A phenylalanine at the end of a helix, with a tyrosine just beyond it, marks one edge of this site, which otherwise runs along leucine-rich helices bordered by charged residues. The target is a protein from Cyanophyceae containing the allosteric (dimerisation) domain of 2-isopropylmalate synthase, LeuA.

Target sequence: MDQLQLLDAALRKALVNFYPQIADFELTDYKVRILNGHTGTAAKTRALVESGNGQQRWTTVGVSTNILEASYQAVVEGLEYGLLLHFQAEKALNV

Starting binder, 78 residues: SAELEREGRRLVDELLRRVENANSQEEAARILLRGLAEIAIRFLRSGTEAARRVFERIFDSIGARGEEVKRKVERKEQ

All structures and binding outcomes here were predicted by computer, and none was measured.

At the start, the binder's second helix lay across the target's L11, L15, V76 and F87, with binder R34 and R45 forming salt bridges to target E80 and E69. The third helix covered target A10 and A14, and binder L32, I62, V69 and K70 gathered around that phenylalanine, F18. Each variant was made from the best design so far, called the template, and compared with it. Changes always refer to binder residues.

With R34H+L44D+G66D introduced, the binder's predicted affinity fell. On the second helix, H34 replaced the salt bridge to target E80 with a hydrogen bond, and D44 left the target's Y72 ring for Q3. D66, on the third helix, brought a carboxylate against target F18. Losing an ion pair and putting charges near nonpolar surface could each have contributed.

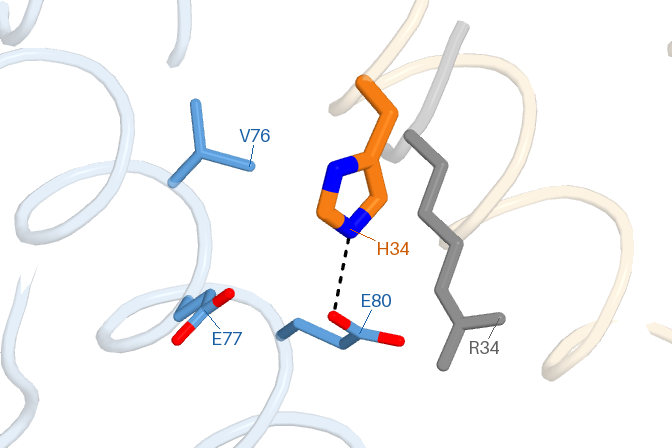
R34H beside target V76, E77 and E80, with the old side chain gray, the new one orange and target residues blue. Each close-up shows one of several predicted models, with close polar atoms joined by dashes; a bond that most other predictions lack is treated as absent in the text.

For Q25F+G66N+K70F, the binding outlook was likely negative. F25 left the target's F87 and joined F70 against target F18 and Y19, while N66 hydrogen-bonded to the backbone of target A14. Phenylalanine could not keep the hydrogen bond from K70 to the F18 backbone, and binder A29 lost its bond to target Y19. The added rings apparently did not make up for these polar links.

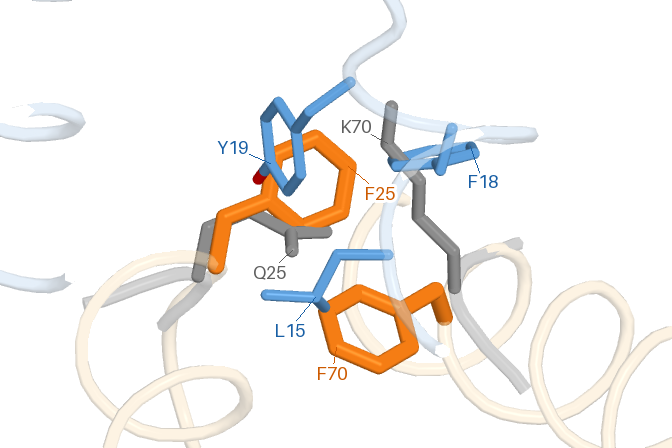
K70F and Q25F near target L15, F18 and Y19, with the old binder laid onto the new pose.

Q25M, modelled on the target, was a probable wash. At the start of the second helix, methionine gave up the glutamine's contact with target F87 and settled against Y19, adding a backbone hydrogen bond. One aromatic neighbor seemed about as good as the other, and the template stayed unchanged.

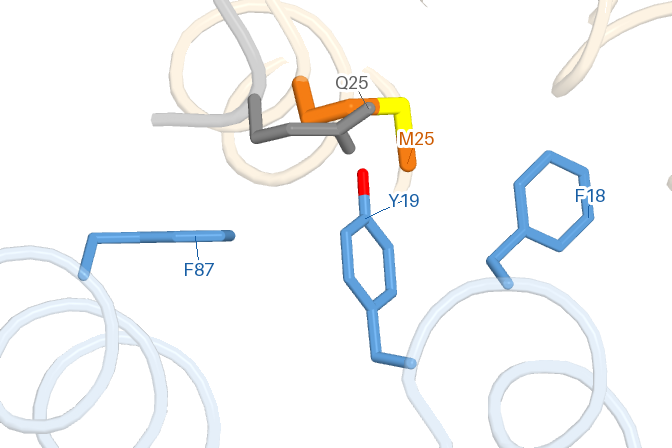
Q25M with target F18, Y19 and F87.

With L36Y+D60N+G63I present, the binder's hold was expected to loosen. L36 had rested on both L11 and L15 of the target, whereas the bulkier tyrosine kept only L11. On the third helix, neutral N60 lost the salt bridge to target K13, and I63 met target A14 but lacked the glycine's backbone hydrogen bond to N17. Any of these losses could have mattered.

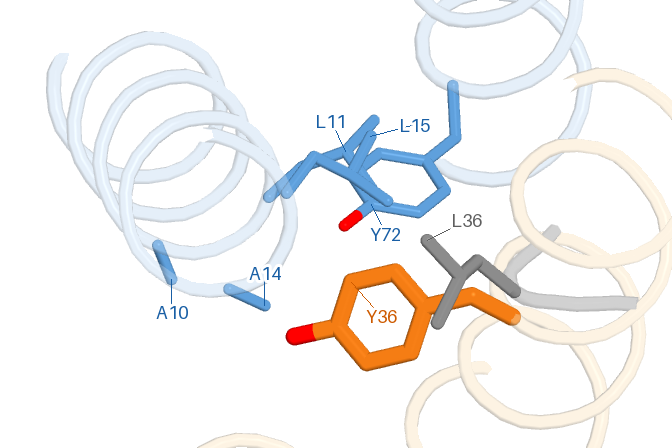
L36Y among target A10, L11, A14, L15 and Y72.

L32F+L33I was evaluated next, and the computed call was neutral. F32 met the same target residues as the leucine had, L15 and F18, while I33 kept L15, L79 and E80 but let go of V76. These hydrophobic swaps in the second helix were tolerated as a pair, and were not adopted.

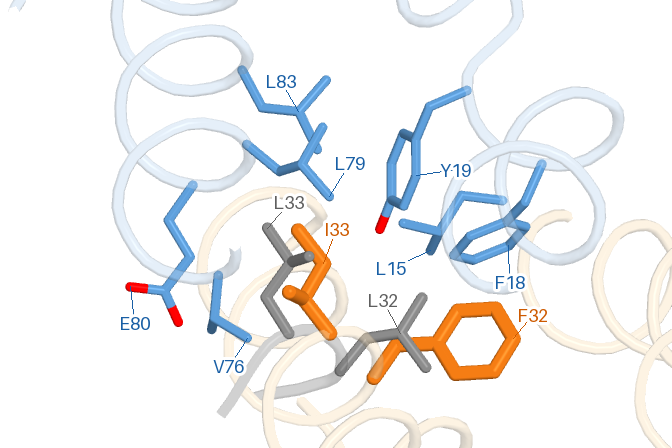
L33I and L32F with target L15, F18, Y19, V76, L79, E80 and L83.

Carrying L33T, the binder formed a stronger predicted interaction than the template did. The leucine had reached target L15, V76, L79 and E80, and the threonine retained only E80. Elsewhere, binder A29 gained contact with target L83, and binder L44 with target L7. A smaller, more polar residue beside the glutamate may have let the helix settle differently, though the contacts alone did not explain the gain. This variant became the template.

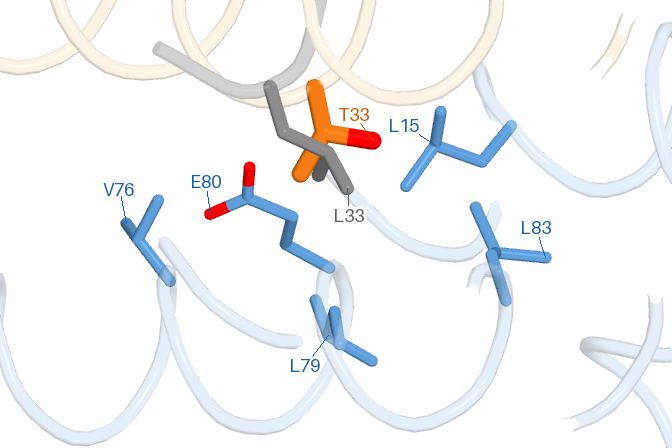
L33T facing target L15, V76, L79, E80 and L83.

Once A37P+I41W+G63N was introduced, predicted affinity dropped sharply. P37 added target L11 and Y72 to the alanine's contact with V76, W41 moved from target Y72 to L7, L68 and E69, and N63 hydrogen-bonded to target N17. The extra contacts did not account for the result. Proline in the middle of the second helix was a plausible cause, since it interrupts helical hydrogen bonding, but it was never tested alone.

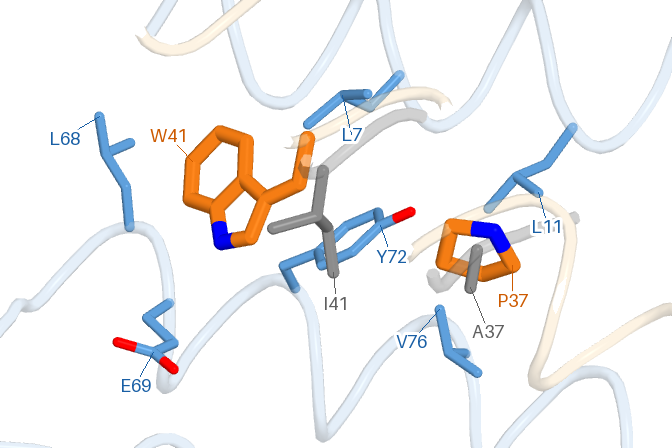
A37P and I41W with target L7, L11, L68, E69, Y72 and V76.

The outlook for binding with E26K+I41L was likely negative. L41 lay against target Y72 just as the isoleucine had. K26 still touched target L84 but lost the glutamate's salt bridge to K91, making the charge reversal the more obvious suspect.

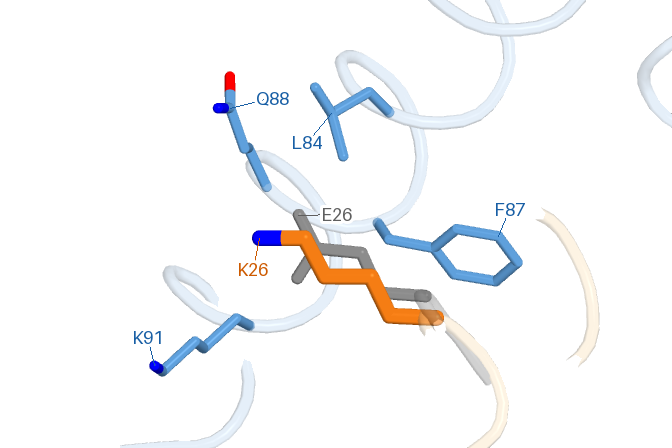
E26K near target L84, F87, Q88 and K91.

L16Y+E26M came out as a probable large impairment. M26 lay along target L84 and F87, again without the K91 salt bridge. Y16, on the first helix, kept the leucine's contact with target F18, but binder I62 lost its own. The larger ring may have disturbed the cluster around F18.

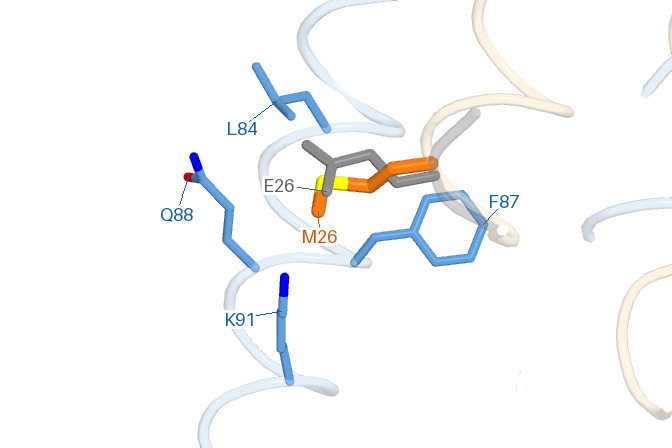
E26M alongside target L84, F87, Q88 and K91.

Given A37L+R52E, the binder's hold was predicted to tighten. Where alanine had reached only target V76, leucine spanned Y72, Q73 and V76, apparently filling spare room against that helix. On the binder's third helix, E52 kept the arginine's contact with target L6 and added a hydrogen bond to Q3. The credit could not be divided, and both changes entered the template.

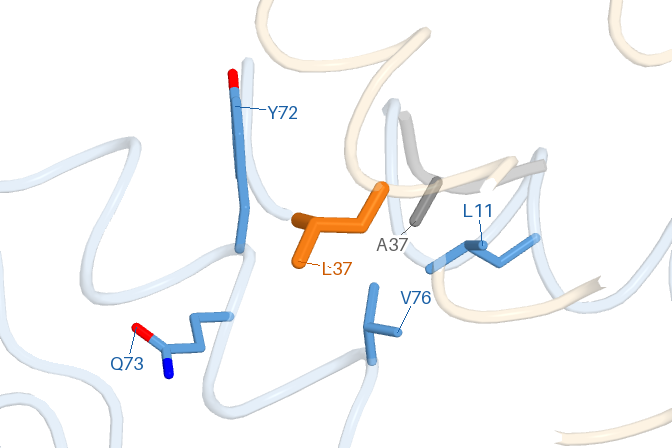
A37L with target L11, Y72, Q73 and V76.

When L32Y+K70F was evaluated, the computed call was strongly unfavorable. Y32 stayed against target L15 and F18 and added a hydrogen bond to the A14 backbone. F70 touched target F18 and Y19 but again forfeited the bond to the F18 backbone, and binder L16 lost contact with that ring. Two added aromatics may have crowded this corner.

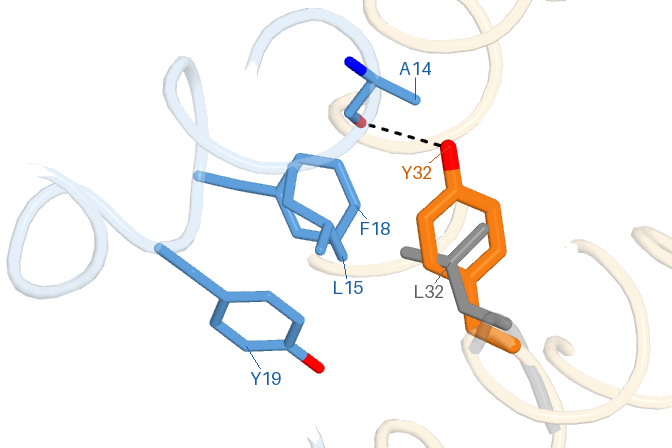
L32Y beside target A14, L15, F18 and Y19.

Carrying L37F, the binder made a weaker modelled interaction than the template. Phenylalanine met the same target residues as leucine, Y72, Q73 and V76, while on the third helix E52 and F59 lost touch with target L6 and L7. This single change suggested that the space suited leucine and that a rigid ring shifted the fit.

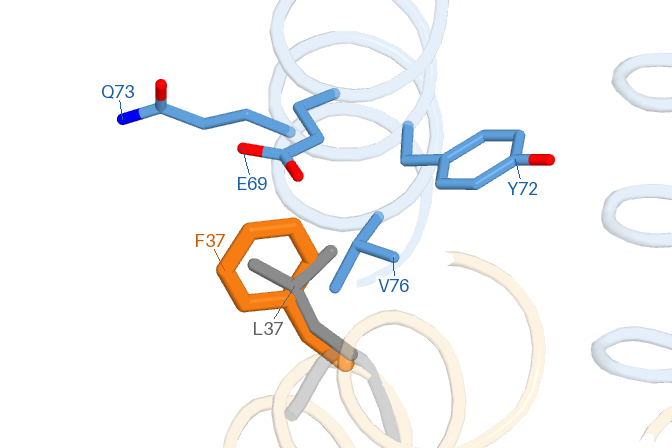
L37F against target E69, Y72, Q73 and V76.

With A29G+L32Y+E56L in place, computed affinity fell steeply. A29 had sat against target Y19 with a backbone hydrogen bond, but glycine, which also tends to destabilize helices, hardly reached it. Binder Q25 lost target Y19 and F87 as well. Y32 again bonded to the target's A14 backbone, and L56 touched target L6 as the glutamate had. Both variants containing Y32 thus fared much worse, though neither isolated it.

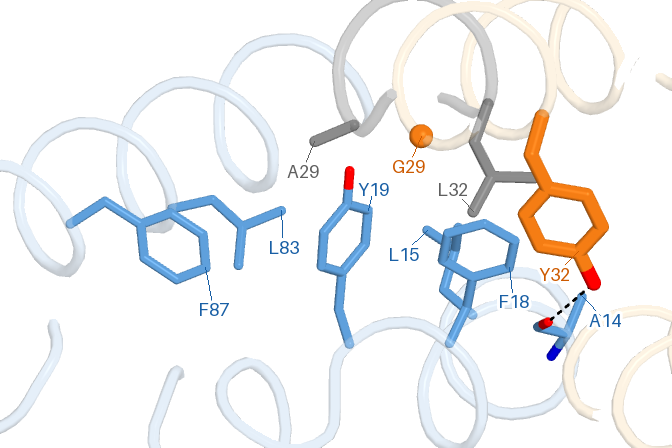
L32Y and A29G with target A14, L15, F18, Y19, L83 and F87.

For E52V+G66H, the predicted binding outlook was strongly negative. Valine, short and nonpolar, lost the hydrogen bond to target Q3 and the contact with L6. At the other end of the third helix, H66 pressed against target N17 and F18, which glycine had only grazed, and binder L16 came away from F18. Every variant that put a side chain at position 66 had done worse, always alongside other changes.

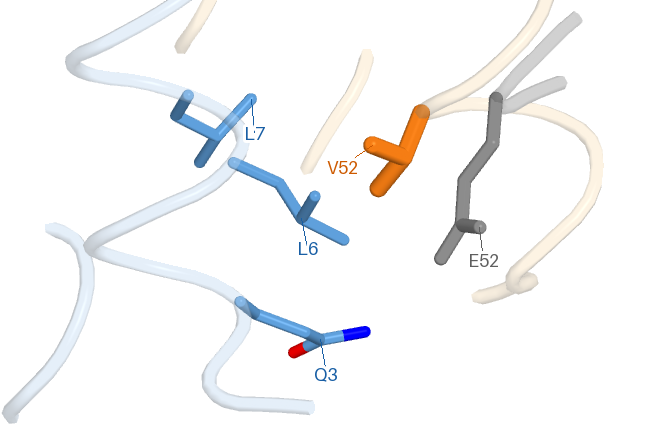
E52V near target Q3, L6 and L7.

E26R+L44T was a probable impairment on the target. R26 kept contact with target L84 and F87 but set a positive charge near K91, where there had been a salt bridge. T44 stayed on target Y72 and added a hydrogen bond, while binder E52 and F55 lost target L6. Charge repulsion or the smaller side chain at 44 could have been responsible.

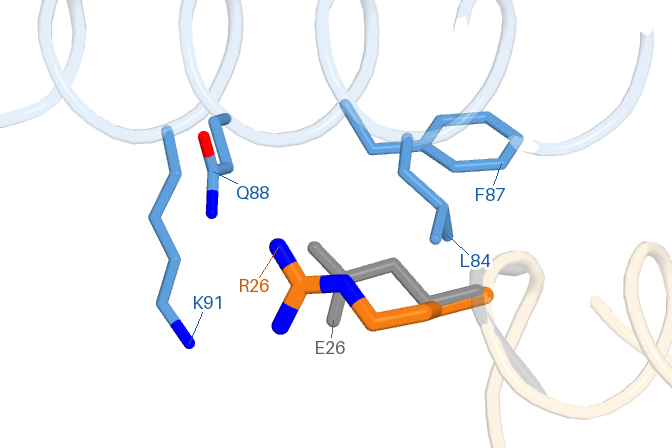
E26R with target L84, F87, Q88 and K91.

With I41N+E56L+K70R present, the hold was expected to tighten. N41 kept the isoleucine's contact with target E69, offering a polar group to an acidic neighbor. L56 only brushed target L6 and A10, and R70 preserved both the lysine's contact with F18 and its backbone hydrogen bond. Binder A40 and L44 gained target L7. Binder E26 lost its salt bridge to target K91, so that pair was evidently not essential. No single change could be credited, and all three joined the template.

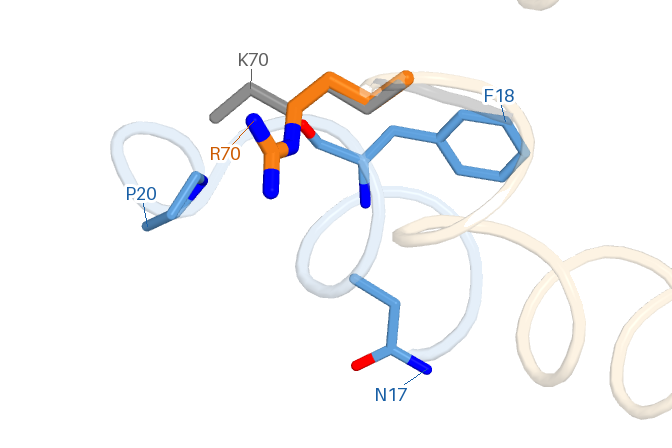
K70R beside target N17, F18 and P20.

On evaluation of V19A+R70P, the computed call was strongly unfavorable. Binder V19, on the first helix, had only skimmed target F18, and alanine made no lasting contact. P70 lost both the arginine's contact with that ring and its hydrogen bond to the backbone. Removing this anchor, perhaps while distorting the third helix, was the likelier cause.

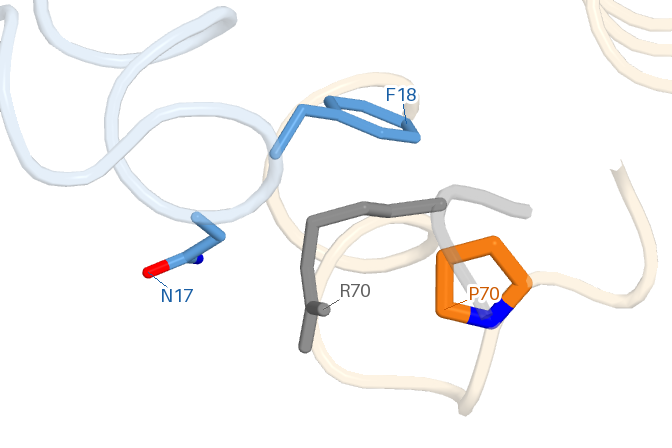
R70P near target N17 and F18.

Carrying A28Y, the binder formed a far weaker predicted interaction than the template. Like the alanine, this second-helix tyrosine scarcely reached target Y19, and the backbone hydrogen bond between binder E67 and target N17 disappeared. The contacts explained little of so large a drop, although the bulky ring may have disturbed the binder's own packing.

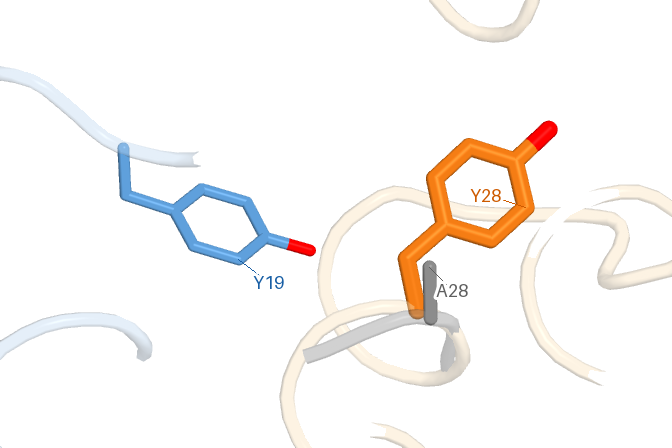
A28Y next to target Y19.

The best design overall carried L33T+A37L+I41N+R52E+E56L+K70R. Its interface was modelled with confidence, and it was predicted to bind far better than the starting design.

Final binder: SAELEREGRRLVDELLRRVENANSQEEAARILTRGLLEIANRFLRSGTEAAERVFLRIFDSIGARGEEVRRKVERKEQ

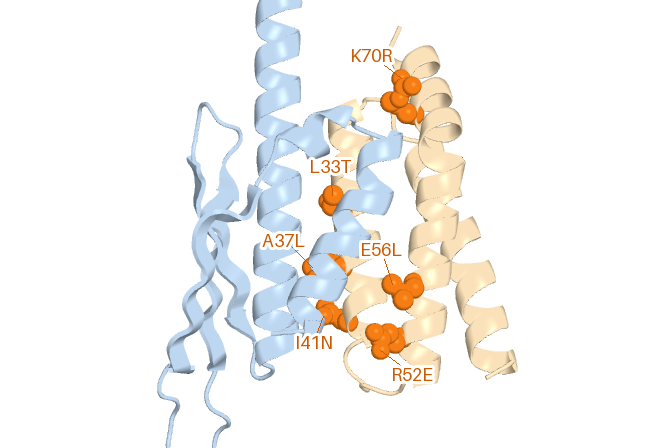
The final complex, with the target pale blue, the binder pale orange and side chains that differ from the start shown as orange spheres.

The predictions favored a close fit around target F18, supplied by binder L16, L32, I62 and V69, with lysine or arginine at 70 to bond to its backbone. They kept small residues nearby: alanine at 28 and 29 by target Y19, and glycine at 63 and 66 by N17. Across the middle, the favored binder had threonine at 33, leucine at 36 against target L11 and L15, and leucine at 37 against Y72, Q73 and V76. Binder L44, F55 and F59 covered the nonpolar stretch around target L7. At the rim, it retained salt bridges from R34, R45 and D60 to target E80, E69 and K13, along with N41 and the glutamates at 26 and 52, though their individual worth was not established.

The clearest things to avoid were tyrosine at 28 and phenylalanine at 37, each unfavorable alone. Evidence from combined changes also pointed away from helical prolines, tyrosine at 32, positive charge at 26, polar replacements at 44 and any residue at 70 unable to donate a side-chain hydrogen bond. On this target, the predictions favored side chains sized to the available space over added bulk.